Researcher: The target is TsaE from Saprospiraceae, a protein involved in making the threonylcarbamoyladenosine modification of tRNA, and the binder is a 91-residue minibinder.

The target sequence, possibly a single domain, is: MSNLTSDQFSFIVRDVTRLSQSVNSHLDRLLSNHVILLEAPMGAGKTTFVSALAALLGSLITPSSPTFSICNEYPLASPVSGYTQIVHMDLYRFKSIEEVLTSGIEDYLYDPQSLVVIEWPELITSLVVEPYTYITIEVMDDLQRKFVYSID

The starting binder is: MKQLDELLELLKENPDVSKELYNSAVKGIKEAIEKFGESLEEGFEAYVQFKAEFLKRMYEAGFSEEYADEVRRSMNNLLNELIDYFEEQAQ

Predicted structure:
Amino acid sequence: MSNLTSDQFSFIVRDVTRLSQSVNSHLDRLLSNHVILLEAPMGAGKTTFVSALAALLGSLITPSSPTFSICNEYPLASPVSGYTQIVHMDLYRFKSIEEVLTSGIEDYLYDPQSLVVIEWPELITSLVVEPYTYITIEVMDDLQRKFVYSID
Amino acid sequence: MKQLDELLELLKENPDVSKELYNSAVKGIKEAIEKFGESLEEGFEAYVQFKAEFLKRMYEAGFSEEYADEVRRSMNNLLNELIDYFEEQAQ
């Protein structure tokens, strides 16, 4: 029931390599909730999206894929909307929710000063309490992507 | 460039922005534009680094979060304009 009342937005990115321009147009909405769940196929541009977000927010560190590190922190040069850092997670390699809880990474879900972006979020969905932002990326061709997001 | 004019006016109109801080913004933008002329990737990286450093200086100098947010948004808009401009020049 709650998902039926979510605001839903979309945009098409002509060239995923210029994603920052499109993200800039949507930035205020994308900062609405401190948790962003990012569901998309491999190679769709998930880490590129986080890189665009970090660039626009003034991150001190250039993002890289957290597939092997699980979780990366990107401090912001100055607070933006109360956020002091981006926390970038990739849950692809986790096999169970118990493994997630053992890692302790769920603690970031309760830190309103962290903008938490989670790639491959299926295992952690039960731990995330509304409100959150849910993003899907649809691959349209080699370069074009359609981003669809909702803000609960 | 519309977004460059808007950023410089935003900085110039605030009496708390010192001449030294204003001149550092002009210098950083000029340096990033030179890098954009070499490649979009180098220009993007240089601008993003300059932006983070400049915003950090504003925060340390005690500017309000509201004003710093205005500057950040204006700098993001300028970044987009620079990408468009230099991509068109490469055609």
């Amino acid at each position: 029931m709650s998902n039926l009342t979510s605001d839903q937005f979309s945009f098409i990115v002509r060239d995923v390599t210029r994603l920052s321009q499109s993200v800039n147009s949507h930035l205020d909405r994308l900062l609405s909730n401190h948790v962003i769940l990012l569901e998309a196929p491999m190679g769709a541009g998930k880490t590129t999206f986080v890189s665009a977000l970090a660039a626009l927010l003034g991150s001190l560190i250039t993002p890289s894929s957290p597939t092997f590190s699980i979780c990366n922190e990107y401090p912001l040069a100055s607070p933006v909307s109360g956020y002091t850092q981006i926390v970038h997670m990739d849950l692809y390699r986790f096999k169970s929710i118990e493994e997630v809880l053992t890692s302790g990474i769920e603690d970031y879900l309760y830190d309103p000063q962290s903008l938490v972006v989670i790639e491959w979020p299926e295992l952690i969905t039960s731990l995330v309490v509304e409100p959150y932002t849910y993003i899907t990326i649809e691959v349209m061709d080699d370069l074009q992507r359609k981003f669809v997001y909702s803000i609960d | 460039m519309k977004q460059l004019d808007e950023l410089l006016e935003l900085l110039k109109e605030n009496p708390d922005v010192s001449k030294e801080l204003y001149n550092s913004a002009v210098k950083g933008i000029k340096e990033a534009i030179e890098k954009f002329g070499e490649s979009l990737e180098e220009g993007f990286e240089a601008y993003v680094q300059f932006k983070a450093e400049f915003l950090k200086r504003m925060y340390e100098a005690g500017f309000s979060e509201e004003y710093a947010d205005e500057v950040r948004r204006s700098m993001n808009n300028l970044l987009n304009e620079l990408i468009d401009y230099f991509e068109e020049q490469a055609q």

Where do they meet?

Modeller: The site includes the target's helical residues Ser20, Gln21, Asn24, Asp28 and Ala55 to Leu57, along with loop residues such as Arg18, Gly58 to Leu60 and Ala77 to Val80. The binder faces it with helices 3 and 4. All the structures and binding effects we discuss are computed, and none is measured.

Researcher: Take F44L first, in helix 3. What does the binder's phenylalanine touch, and what happens with leucine?

Modeller: Phe44 rests against the target's Ser20. With leucine, predicted binding is much weaker, and the binder has no reliable placement. Leucine is also hydrophobic, so the likely loss is the broad, flat face of the ring against the target's helix.

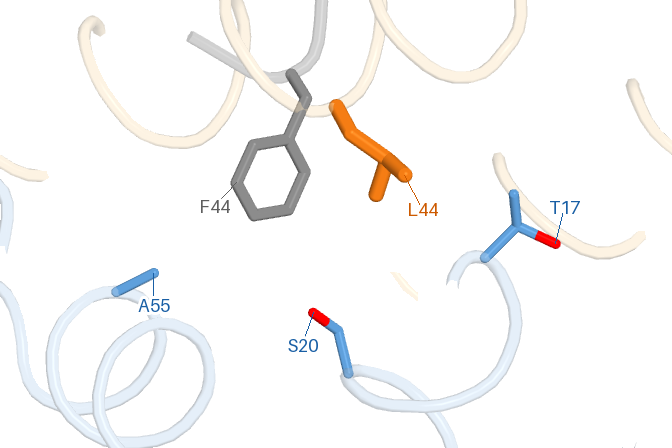
The F44L edit near the target's Thr17, Ser20 and Ala55, with the old side chain gray, the new one orange and target residues blue. In every panel, a dashed line is a polar contact in that particular model; some don't hold up in repeat predictions, and the text doesn't count them.

Researcher: What about Y59D, further along the same helix?

Modeller: The binder's Tyr59 lies against Ser78 and Pro79 in a target loop. The design ranks worse than the parent sequence, and its position on the target is uncertain. Aromatic rings often stack well against proline, and a short, charged aspartate probably cannot replace that contact.

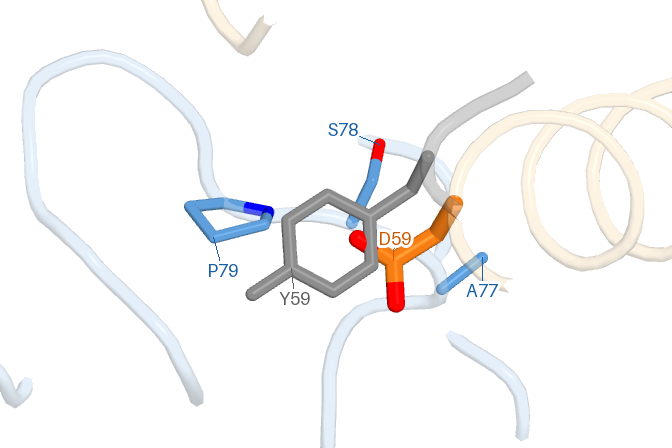
The Y59D edit beside the target's Ala77, Ser78 and Pro79.

Researcher: And Y59L, which puts a nonpolar side chain there?

Modeller: This removes the same ring from the target's Ser78 and Pro79. Predicted affinity is far lower, with no dependable bound arrangement. Hydrophobicity alone seems insufficient, which points to tyrosine's shape or reach. The contacts don't explain why leucine fares worse than aspartate.

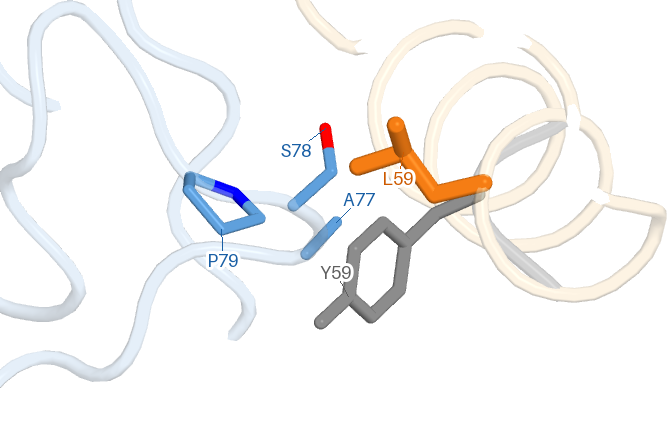
The Y59L variant laid onto the earlier design's pose, with the target's Ala77, Ser78 and Pro79.

Researcher: In helix 4, how does R72I fare?

Modeller: The binder's Arg72 leans on the target's Leu57 and Val80. Isoleucine is predicted to weaken binding sharply, and no trustworthy complex emerges. Although both partners are hydrophobic, arginine has a long aliphatic stem that can lie along them, and the shorter, branched isoleucine may not cover the same surface.

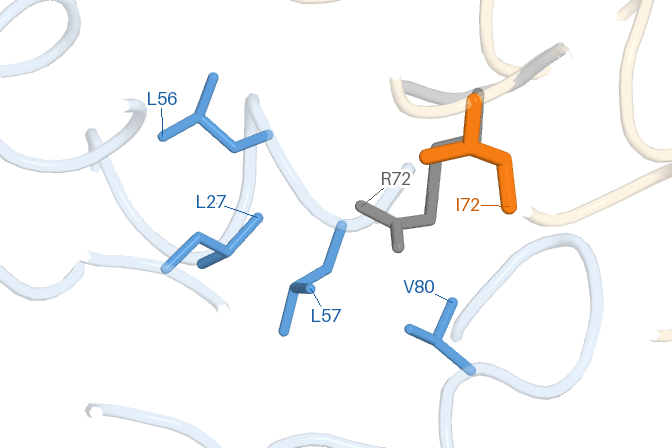
The R72I variant overlaid on the earlier design's pose, with the target's Leu27, Leu56, Leu57 and Val80.

Researcher: What does A52Q do, back in the binder's helix 3?

Modeller: The binder's Ala52 only grazes the target's Gly58, Ser59, Leu60 and Ala77. The modelled interface deteriorates severely, leaving the binding geometry unresolved. Glutamine may bring an amide against this loop without finding hydrogen-bond partners, but the contacts don't establish a cause.

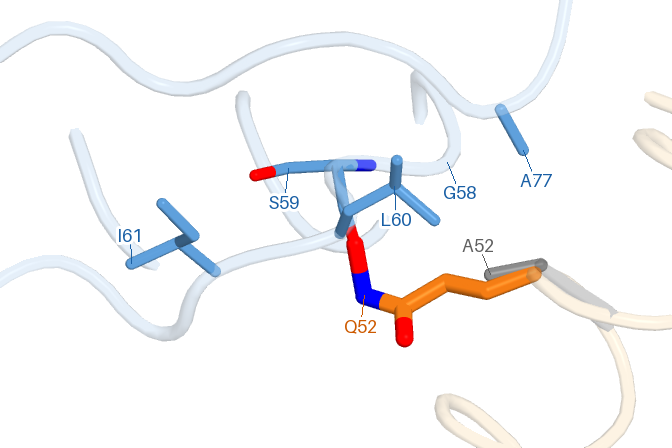
The A52Q edit near the target's Gly58, Ser59, Leu60, Ile61 and Ala77.

Researcher: R72K keeps the positive charge at position 72. How does it compare?

Modeller: The residue being replaced is again the arginine against the target's Leu57 and Val80. This design ranks far worse, and the prediction cannot settle on how it docks. With isoleucine, that suggests neither charge nor hydrophobicity is enough. Arginine's length and flat guanidinium group probably both contribute to the fit.

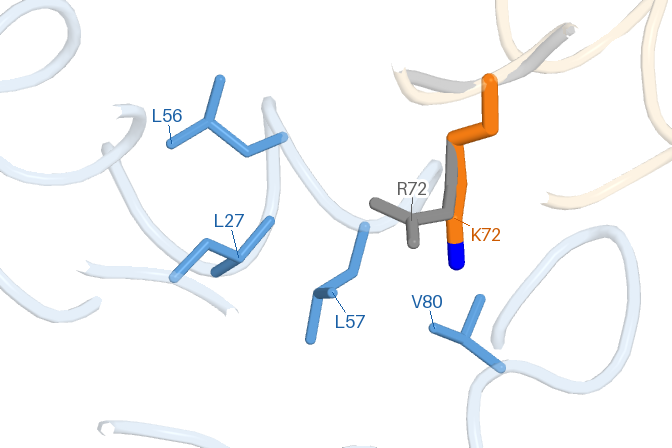
The R72K variant superposed on the earlier design's pose, with the target's Leu27, Leu56, Leu57 and Val80.

Researcher: What happens with F44Y?

Modeller: It adds a hydroxyl to the binder's ring beside the target's Ser20. Predicted binding is much stronger, and this becomes the parent sequence. Tyr44 keeps the Ser20 contact, so it preserves the aromatic face that leucine lacks. The hydroxyl may suit a partly polar environment, but no new hydrogen bond appears, and the contacts don't account for so large a gain.

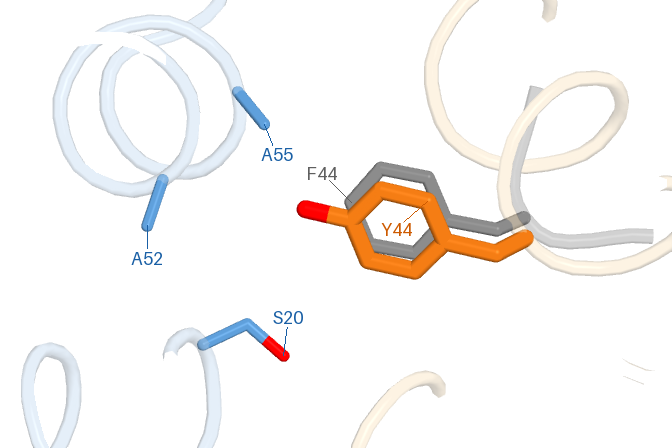
The F44Y edit with the target's Ser20, Ala52 and Ala55.

Researcher: With Tyr44 in place, what is the effect of N80D in helix 4?

Modeller: The binder's Asn80 sits against the target's Gln21 and shares a hydrogen bond with it that involves the backbone. Predicted affinity is higher with aspartate, so the edit is carried forward. Asp80 retains both interactions and adds a hydrogen bond to the target's Asn24. A carboxylate is a good acceptor for an amide's hydrogens, and the nearly unchanged shape probably lets it add that bond without disturbing the fit.

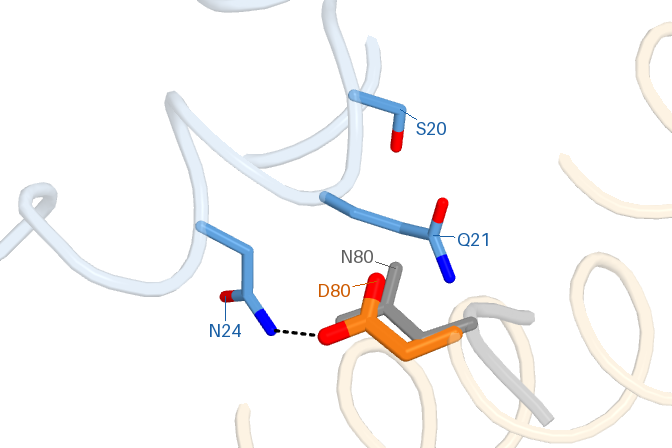
The N80D edit beside the target's Ser20, Gln21 and Asn24.

Researcher: And L79I, next door?

Modeller: The binder's Leu79 just brushes the target's Ser20. The edit is predicted to weaken binding, so leucine stays. Ile79 has no persistent contact with the target. Elsewhere, the binder's Asp84 gains a salt bridge to the target's Arg18, while the binder's Glu87 comes close to the target's Asp15, a like charge. Branching near the backbone may shift helix 4, with the repulsion and lost contact outweighing the new bridge.

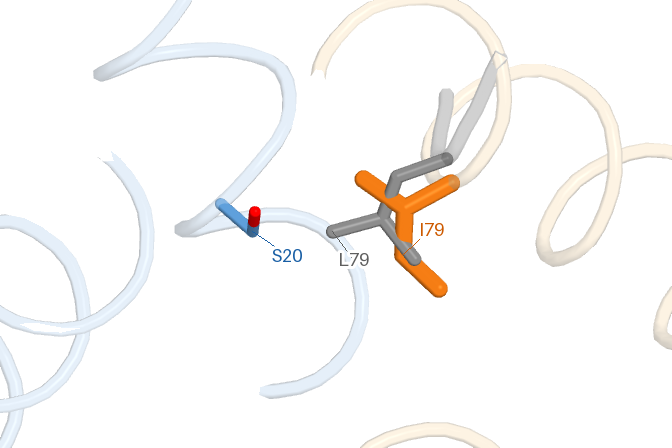
The L79I edit near the target's Ser20.

Researcher: What about N76V, in the same helix?

Modeller: The binder's Asn76 nestles against the target's Leu56 and hydrogen-bonds to its backbone. With valine the modelled interface deteriorates greatly, and the binder's placement becomes unreliable. Valine's side chain cannot form hydrogen bonds, so it probably leaves that backbone group covered but without a partner.

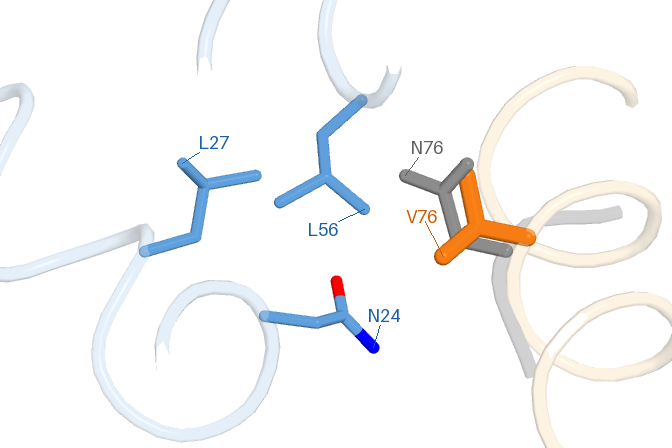
The N76V edit with the target's Asn24, Leu27 and Leu56.

Researcher: N76Q offers an amide on a longer side chain. What is the prediction?

Modeller: It replaces the same asparagine, bonded to the backbone of the target's Leu56. Predicted binding is far weaker, again without a well-defined complex. One extra methylene likely carries the amide past the spot where it can bond. A backbone partner has little freedom to move, so distance matters alongside chemistry.

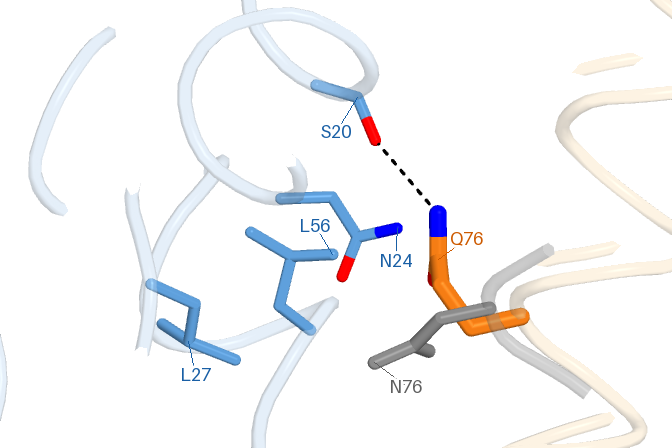
The N76Q edit with the target's Ser20, Asn24, Leu27 and Leu56.

Researcher: How does the binder's position 52 respond to A52Y?

Modeller: In the current parent sequence, Ala52 touches the target's Gly58. Predicted affinity is about the same, and alanine is retained. Tyr52 lies against the target's Ser59, Leu60 and Ala77 instead, so the new contacts may simply offset the old one. Room for a ring also argues against bulk alone as glutamine's problem, although that edit is made in an earlier parent sequence.

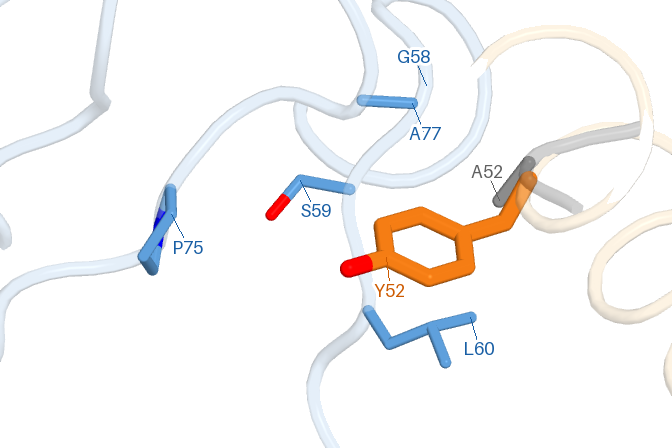
The A52Y edit among the target's Gly58, Ser59, Leu60, Pro75 and Ala77.

Researcher: What does A68I do in helix 4?

Modeller: The binder's Ala68 makes no consistent contact with the target. The modelled interface improves, and this design becomes the parent sequence. Ile68 reaches the target's Ser78, on the loop that the binder's Tyr59 also touches. The larger nonpolar side chain probably fills a gap that alanine leaves open.

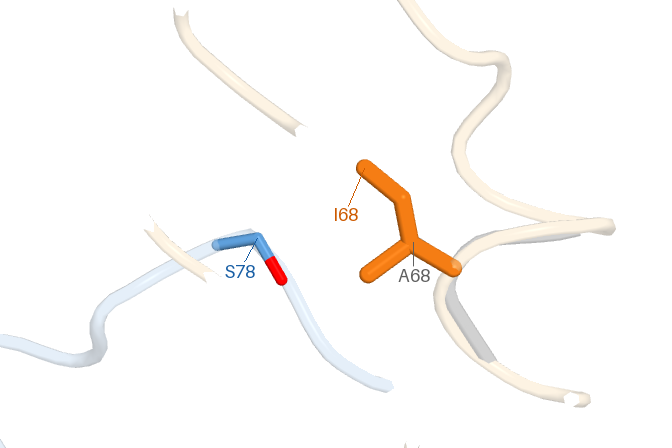
The A68I edit beside the target's Ser78.

Researcher: And the charge reversal E31K, in helix 2?

Modeller: The binder's Glu31 has no lasting contact with the target. Predicted binding is essentially unchanged, and the edit is not kept. Lys31 has no such contact either, so this position is probably too far from the site for its charge to matter much.

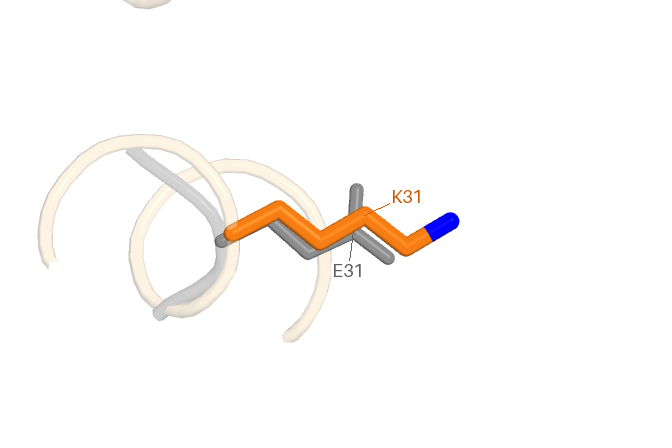
The E31K edit, with no target residue close enough to be drawn.

Researcher: What happens with N76Y?

Modeller: Tyrosine takes the place of the binder's asparagine that touches the target's Leu56 and bonds to its backbone. The design ranks far worse, with no credible docking arrangement. The ring is probably too large, and its hydroxyl too far out to reproduce the bond. Valine, glutamine and tyrosine together suggest a need for a short side chain with a precisely placed amide.

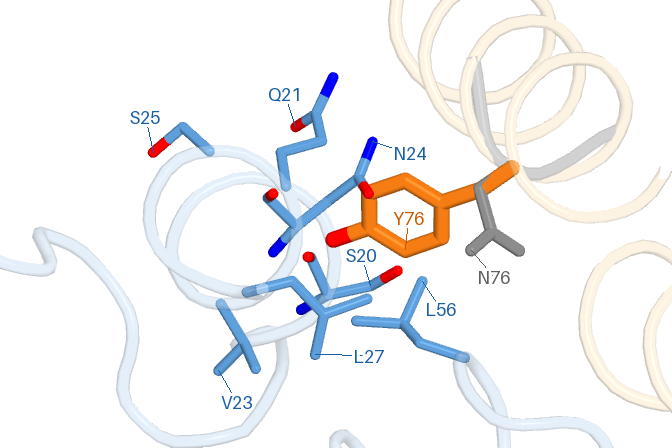
The N76Y variant laid onto the earlier design's pose, with target residues including Ser20, Asn24, Leu27 and Leu56.

Researcher: Which design is best overall?

Modeller: The one carrying F44Y, N80D and A68I. Its predicted binding is much stronger than the starting binder's, and its interface is modelled with confidence.

Its sequence is: MKQLDELLELLKENPDVSKELYNSAVKGIKEAIEKFGESLEEGYEAYVQFKAEFLKRMYEAGFSEEYIDEVRRSMNNLLDELIDYFEEQAQ

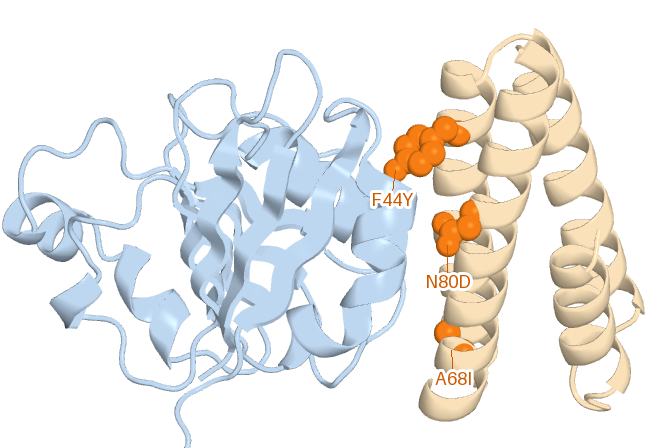
The whole final complex, with the target pale blue, the binder pale orange and the side chains that differ from the start as orange spheres.

Researcher: So what does this target want from a binder?

Modeller: The predictions favor aromatic rings in the binder's helix 3, with Tyr44 against the target's Ser20 and Tyr59 against its Ser78 and Pro79. In helix 4 they favor nonpolar Ile68 at the target's Ser78, the long Arg72 across its Leu57 and Val80, the short amide of Asn76 at its Leu56 backbone, and Asp80 as an acceptor for its Asn24.

The final model also has the binder's Lys51 bonding to the backbone of the target's Ala55 and Leu56, and salt bridges from the binder's Arg73 and Glu87 to the target's Asp28 and Arg18, respectively. No edit tests those positions.

On the binder, the predictions argue against giving up the rings at 44 and 59, replacing Arg72 or Asn76 even with close relatives, and putting glutamine at 52 or isoleucine at 79. Tyrosine at 52 and lysine at 31 are tolerated but bring no predicted gain.